# Refining an antibody Fv against Gin

The antibody in this study covers a surface of Gin, the bacterial inhibitor of sigma-G, made up of an extended N-terminal stretch, a cysteine-bearing loop, and a later helix with an acidic loop beyond it. All structures and binding effects described here are inferred by computation, and none has been observed experimentally.

Gin sequence: MKNEDKLNVCISCNRDETIVPLVAITFAQQPTWICTQCLPTLIHEPQRLVEKFRSMDIDNTVDRQID

Starting Fv: VH: QVQLQESGPGLVKPSETLSLTCTVSGGSISSGNYNWGWIRQPPGKGLEWIGSISRKLYTFYNPSLKSRVTISVDTSKNQFSLKMNSMTAADTAVYYCAREGKVRSENYRGLISNYFDYWGQGTLVTVSS VL: QSALTQPPSVSGAPGQRVAISCTGSSADTGGPILVHWYQQLPRTAPKLLIYGEGNRASGVPDRFSGSQSGTSASLVITGLQPEDEADYFCQSDLSFTVARVFGTGTKVTVL

Here is the predicted structure of the unmutated complex.
Amino acid sequence: MKNEDKLNVCISCNRDETIVPLVAITFAQQPTWICTQCLPTLIHEPQRLVEKFRSMDIDNTVDRQID
Amino acid sequence: QVQLQESGPGLVKPSETLSLTCTVSGGSISSGNYNWGWIRQPPGKGLEWIGSISRKLYTFYNPSLKSRVTISVDTSKNQFSLKMNSMTAADTAVYYCAREGKVRSENYRGLISNYFDYWGQGTLVTVSS
Amino acid sequence: QSALTQPPSVSGAPGQRVAISCTGSSADTGGPILVHWYQQLPRTAPKLLIYGEGNRASGVPDRFSGSQSGTSASLVITGLQPEDEADYFCQSDLSFTVARVFGTGTKVTVL
Repeated sequence: MKNEDKLNVCISCNRDETIVPLVAITFAQQPTWICTQCLPTLIHEPQRLVEKFRSMDIDNTVDRQID
Repeated sequence: QVQLQESGPGLVKPSETLSLTCTVSGGSISSGNYNWGWIRQPPGKGLEWIGSISRKLYTFYNPSLKSRVTISVDTSKNQFSLKMNSMTAADTAVYYCAREGKVRSENYRGLISNYFDYWGQGTLVTVSS
Repeated sequence: QSALTQPPSVSGAPGQRVAISCTGSSADTGGPILVHWYQQLPRTAPKLLIYGEGNRASGVPDRFSGSQSGTSASLVITGLQPEDEADYFCQSDLSFTVARVFGTGTKVTVL
């Protein structure tokens, strides 16, 4: 599937952009999306998103570049 | 080819701590982008994920077990270990270690999931009064 | 109670097709999930069959296939063979946590 045909999902809840509006953000030099319903979690409880990034190994690409 | 082998006691007394070790051969535990996990299966029942540890030593635990589980890695021995405190009869199960891979969705950017591609043979742990 | 529900059993004659469903709870999944499948032969460790979006693990025959839509998934076995008699588990990650969850399990019986 081509990149322009793919949907983005909220990093917190996995809903795609056909269901919820997404806000594009950058974390650990990686493009990421978070929906408007989950954005308060990023603002007020960022530790919960960091745990999910670690579980999903999102920052592993950054680690390869640093290492 | 990567192989995993559980080792540890098969009998644990109630209230005591289970300690198991998984030895990895055919590959380095610190190479690649794998996590390392523990899964258990009570006799005749389903599979329950206990926890996983990443190459960076971040730990992820089943919320129902988190208060009594610790997973660690010894890279010099190419091993990772499970400690589970306060064992009861309900903890009697076959305990497996497994390598945990990651896959990205081809249809959803940002969707990533973890799976277990190589498993040990399992070791039965009985909690006996 | 698992967040991923499977039928307790399915059966088929040799050569036939069986399908196993795996259904996520709306409370635990939130959005689309990737579903992985494992075969557990009697008295053995589970073996990975399908991961991600229908990828077969190394050495798995093409008569095993996986599909998914939203929070549900299906494993299909065509050309059912006697050696396919086993327990089958689905597995995924929950959308709102770091938890890996196995389905309730399905026993496949070859008649």

Numbering runs sequentially along each chain. Antibody residues carry the prefix VH or VL, and all others belong to Gin. Each step modifies the current lead, the best design so far, and is compared with it.

## The third CDRs and the N-terminal half of Gin

The first step combines VH N107->S, VL G31->L and VL S95->A, and the result is predicted to bind more tightly. In CDR-L1, the leucine rests against R15, which glycine only grazed. In CDR-L3, the alanine stays against C13 but gives up hydrogen bonds to N14 and K52, while neighboring VL L94 gains a backbone bond to K52. In CDR-H3, the serine loses contact with M1 and a backbone bond to L7. Those polar contacts appear dispensable, though no single replacement can take the credit. All three are carried forward.

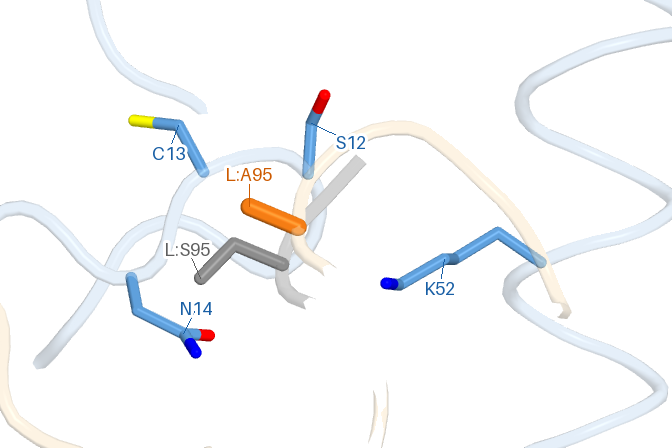
VL S95->A beside Gin S12, C13, N14 and K52, with the old side chain in gray, the new one in orange and Gin residues in blue. Here and below, any dashes link polar atoms that lie close in one sampled model; the text goes by what most predictions agree on, which may be fewer bonds.

With VH Y108->R, VH R109->Y and VL F96->V, predicted binding is weaker, so the lead is unchanged. Arginine at VH 108 forms a salt bridge with D16 but leaves L7. Tyrosine at VH 109 keeps only a backbone bond to L7, where arginine also engaged K6, N8, V9 and W33. The small valine at VL 96 loses C13 and a backbone bond to S12. The new charge pair probably cannot repay such broad losses.

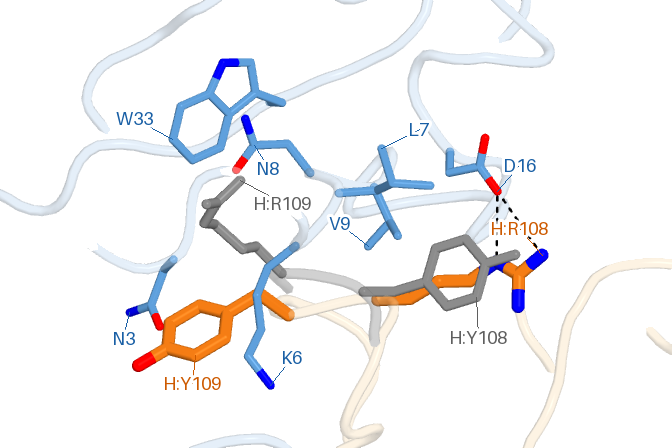
VH R109->Y and VH Y108->R with Gin K6, L7, N8, V9, D16 and W33.

VL F96->H, made alone, is predicted to bind more tightly and becomes the current lead. Histidine preserves phenylalanine's contact with C13 and its backbone bond to S12, and adds a side-chain hydrogen bond to S12. A flat ring with polar nitrogens seems well suited to a site that offers both a cysteine and a serine, although the added bond comes and goes in later models.

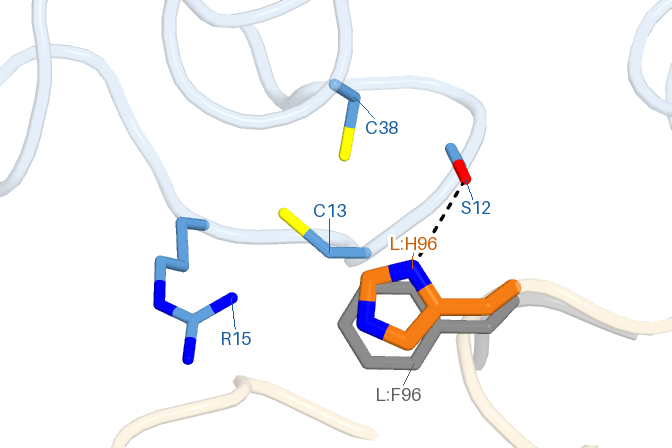
VL F96->H near Gin S12, C13, R15 and C38.

## The first CDRs and the CDR-H3 loop

Pairing VH N33->R with VL L94->G gives a design predicted to bind more weakly, and it is set aside. In CDR-H1, the arginine reaches D63 for a salt bridge, where asparagine only skimmed D57 to N60. The glycine, however, loses the backbone bond to K52, and adjacent VL A95 slips off C13. Glycine's flexibility may loosen CDR-L3, but this step cannot separate the two effects.

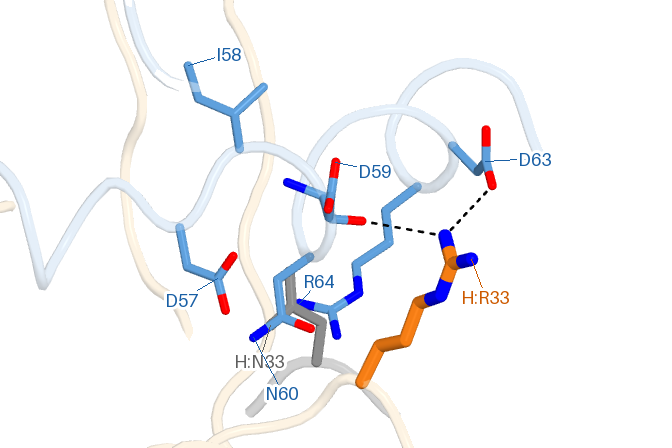
VH N33->R beside Gin D57, D59, N60 and D63.

The single replacement VH R109->D is predicted to bind far more weakly and is discarded. Aspartate retains the backbone bonds to L7 and V9 and still touches K6. It loses arginine's contacts with N8 and W33, along with its hydrogen bonds to N8 and to the backbone of N3 and K6. Backbone pairing therefore seems insufficient without a long side chain that donates hydrogen bonds. A negative charge may also sit poorly near E4 and D5.

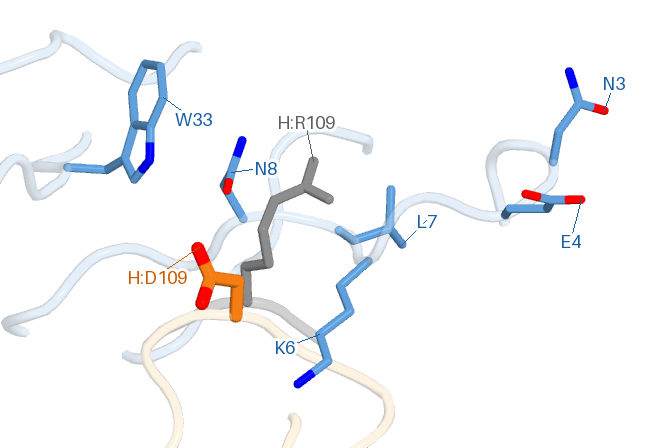
VH R109->D with Gin N3, E4, K6, N8 and W33.

Next come VL G30->Y and VL L31->G, which together are predicted to bind more tightly. Tyrosine lies against R15 from a position that had no steady contact, and an aromatic face is a natural partner for arginine's flat guanidinium group. Restoring glycine at VL 31 gives up leucine's contacts, by now with C13 and N14. Bulk may simply be better placed at VL 30, though contacts also rearrange around D57 and I58. This design becomes the current lead.

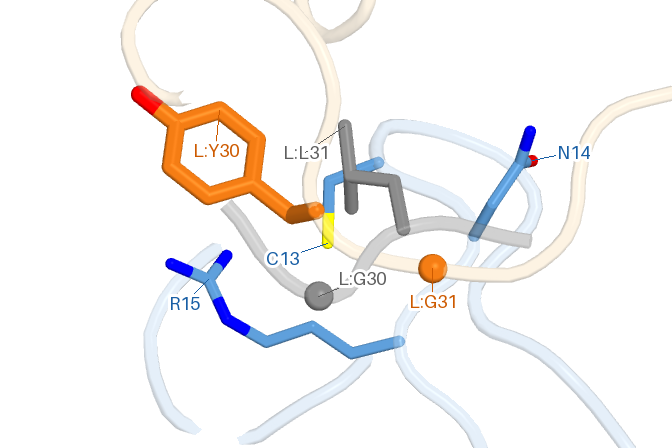
VL L31->G and VL G30->Y next to Gin C13, N14 and R15.

A design carrying VH R109->F, VH N114->I and VL I33->Q is predicted to bind more weakly and is not kept. Phenylalanine holds the backbone pairing and touches K6 and N8, but it loses W33 and cannot supply arginine's side-chain hydrogen bonds. Isoleucine at VH 114 trades a bond to the S55 backbone for contact with M56 and I58, while VL 33 stays at the fringe of N14. The Fv also shifts on Gin, which makes the cause harder to assign.

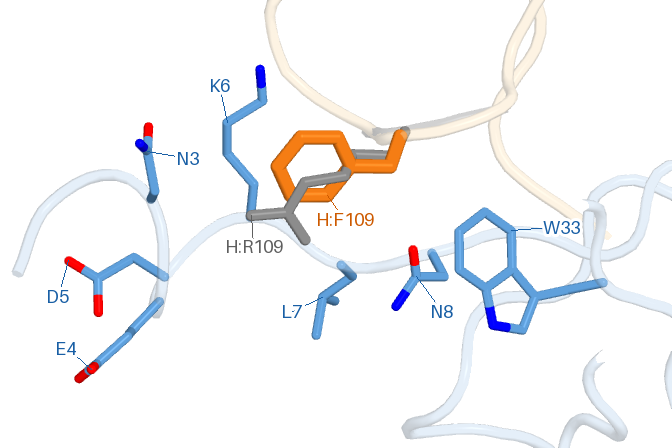
VH R109->F among Gin N3, K6, L7, N8 and W33.

## CDR-H3 and CDR-L3 along the N-terminal stretch and helix

VH K102->Y, VH S107->Y and VH N114->T leave predicted binding about the same, and the current lead stays. Tyrosine at VH 102 adds M56 to the existing D57 contact, whereas threonine at VH 114 loses the bond to S55. The ring at VH 107 hardly reaches Gin, much like the serine before it. Small gains and losses may cancel.

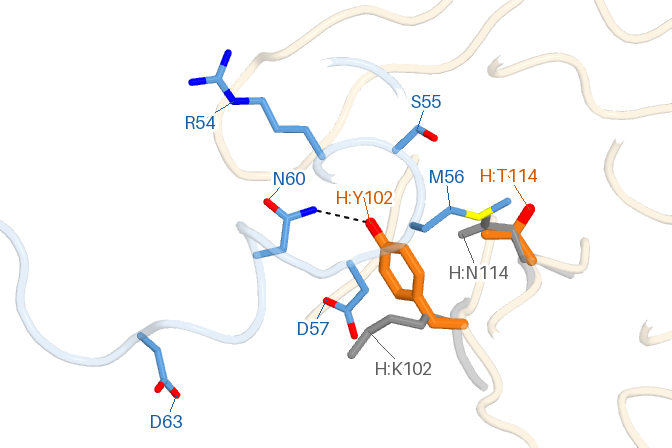
VH K102->Y and VH N114->T near Gin S55, M56 and D57.

Combining VH E106->L, VH L111->M and VL L94->P yields a variant predicted to bind more weakly, which is dropped. The replaced positions keep their contacts: VH 106 and VL 94 still bond through their backbones to K6 and K52, and methionine at VH 111 adds V9 to N14. Nearby, VL T97 loses its backbone bond to K52. Proline may distort CDR-L3, but the contacts offer no clear explanation.

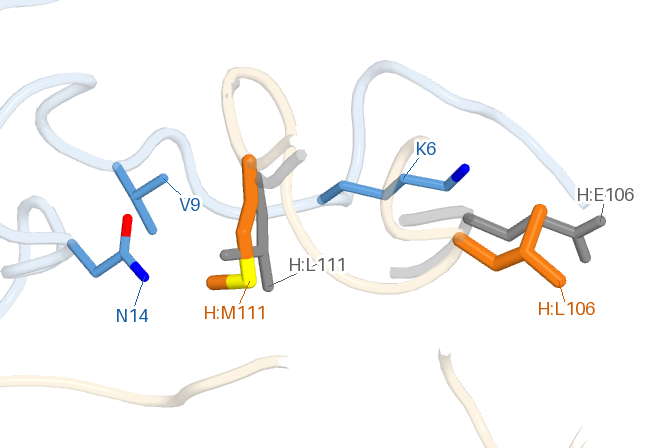
VH L111->M and VH E106->L with Gin K6, V9 and N14.

After VH R109->P, VH I112->V and VL T97->S, the Fv is predicted to bind more weakly, so the current lead stands. Proline has no backbone NH to donate, and the pairing with L7 and V9 disappears, leaving only contact with K6. Valine at VH 112 still meets M56, but serine at VL 97 loses the bond to K52. The Fv shifts, and framework residue VH K66 loses its salt bridge to E51. The stripped VH 109 site is a likely contributor.

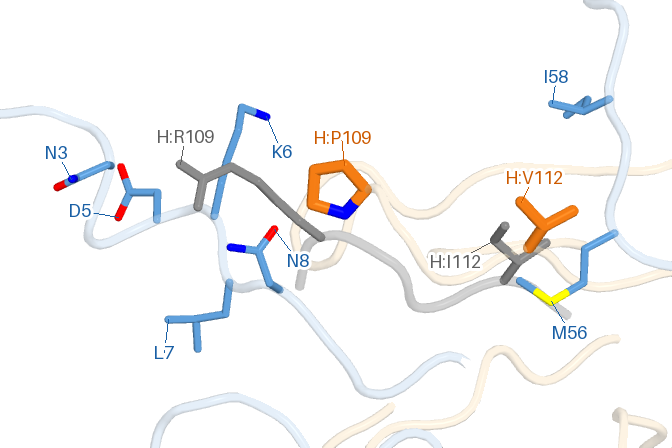
VH R109->P and VH I112->V near Gin K6, L7, N8 and M56.

## CDR-L2, CDR-L3 and the C-terminal side of Gin

The pair VL N55->D and VL L94->P is predicted to bind more weakly and is not carried forward. In CDR-L2, aspartate forms a salt bridge with R64, where asparagine had no lasting contact. This time the proline loses the backbone bond to K52, and VH K56 also loses its salt bridge to D59.

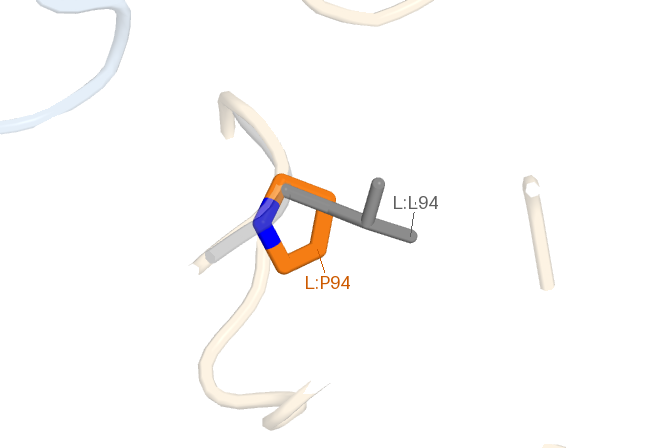
VL L94->P, with no Gin residue near enough to be drawn.

VL N55->D on its own makes no appreciable difference to predicted binding and is not adopted. The R64 salt bridge does not recur, so it looks unreliable. The comparison points to VL L94->P as the likely liability in the previous step. Since proline fares poorly whether or not the K52 bond survives, leucine may matter chiefly for the shape of CDR-L3.

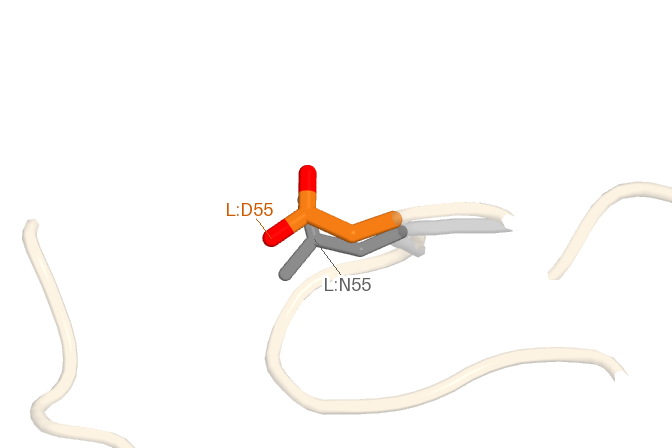
VL N55->D, with no Gin residue within drawing range.

## CDR-H2 and the edges of the interface

Together, VH F60->R, VH E106->V and VL Y30->E are predicted to bind far more weakly, and none is retained. In CDR-H2, arginine gains a salt bridge to E51 but abandons phenylalanine's contact with R54 and S55. The Fv shifts, and the salt bridges from VH K66 to E51 and from VH K56 to D59 both break. Valine at VH 106 keeps the backbone bond to K6, and glutamate at VL 30 touches R15 without forming a salt bridge. Losing both aromatic rings plausibly unsettles the interface, though their separate roles are untested.

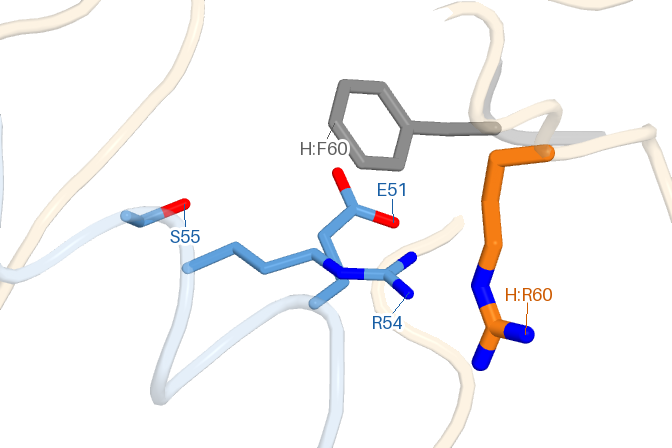
VH F60->R facing Gin E51, R54 and S55.

For VH T59->I, predicted binding is essentially unchanged, and threonine stays. Either side chain only brushes E51, so the extra hydrophobic bulk has little to rest against. VH R109 loses its bond to the N3 side chain, as it does in other neutral steps, suggesting that this particular bond contributes little.

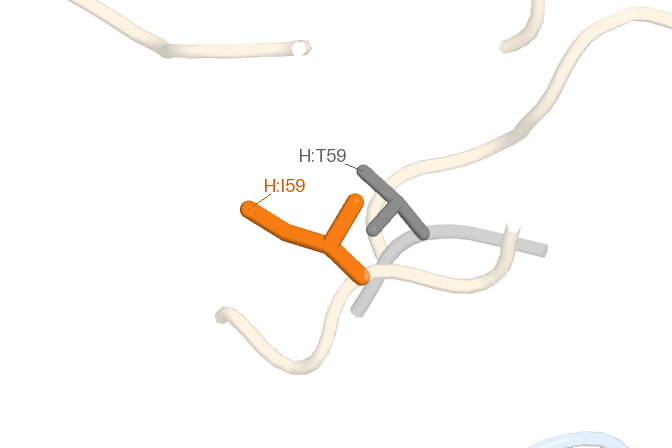
VH T59->I, shown with no Gin residue close enough to include.

VH N33->H, VH T59->Q and VL Y30->H produce a design predicted to bind about as tightly as the current lead, which remains in place. Histidine at VH 33 gives up the D57 hydrogen bond and the V62 contact, and glutamine at VH 59 stays peripheral. Histidine at VL 30 still lies against R15, suggesting that another flat ring can serve there.

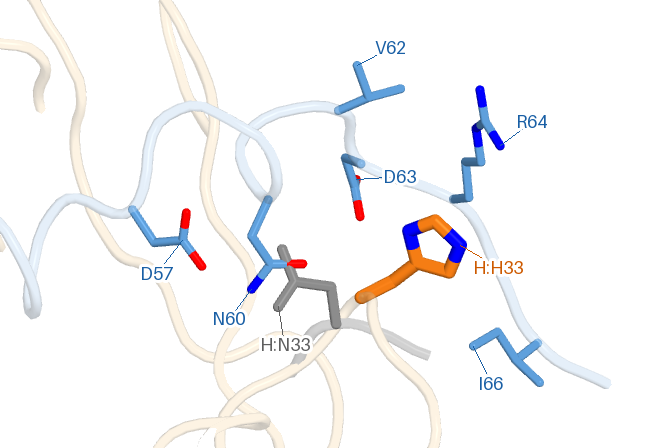
VH N33->H near Gin D57, N60, V62 and D63.

## The resulting Fv and what Gin asks of a binder

The best design is the lead established by the CDR-L1 pair. It differs from the start by VH N107->S, VL G30->Y, VL S95->A and VL F96->H, with VL 31 back at glycine. It is predicted to bind far more tightly than the starting Fv, and its modelled interface is moderately confident.

Final Fv: VH: QVQLQESGPGLVKPSETLSLTCTVSGGSISSGNYNWGWIRQPPGKGLEWIGSISRKLYTFYNPSLKSRVTISVDTSKNQFSLKMNSMTAADTAVYYCAREGKVRSESYRGLISNYFDYWGQGTLVTVSS VL: QSALTQPPSVSGAPGQRVAISCTGSSADTYGPILVHWYQQLPRTAPKLLIYGEGNRASGVPDRFSGSQSGTSASLVITGLQPEDEADYFCQSDLAHTVARVFGTGTKVTVL

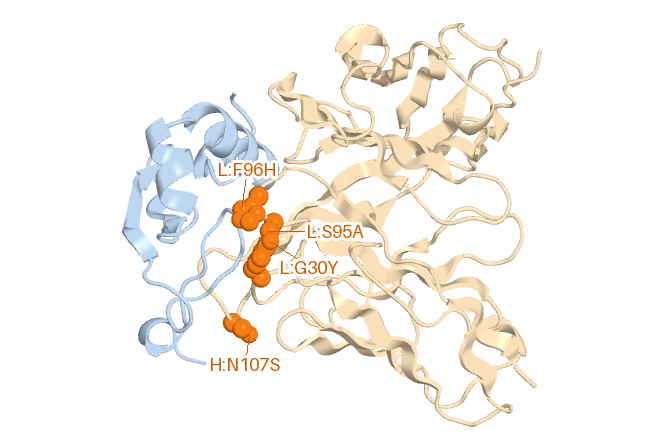
The whole final complex, with Gin in pale blue, the Fv in pale orange and the side chains that differ from the start as orange spheres.

Along Gin's N-terminal stretch, the predictions favor arginine at VH 109, pairing its backbone with L7 and V9 while its side chain reaches N3, K6, N8 and W33. VH Y108 covers L7 and V9 beside it. At the cysteine-bearing loop, they favor histidine at VL 96 against S12 and C13, and a flat ring at VL 30 against R15. A small alanine at VL 95 is compatible with that arrangement. Along the helix, the favored designs keep leucine at VL 94, backbone bonds from CDR-L3 to K52, and phenylalanine at VH 60 against R54 and S55.

The predictions argue against replacing VH R109, most clearly with aspartate, and against proline or possibly glycine at VL 94. They give little reason to alter the peripheral VH 59 or VL 55. New salt bridges to D16, E51, D63 or R64 never come with a predicted gain here, so preserving existing packing and backbone pairing looks more useful than adding charge pairs.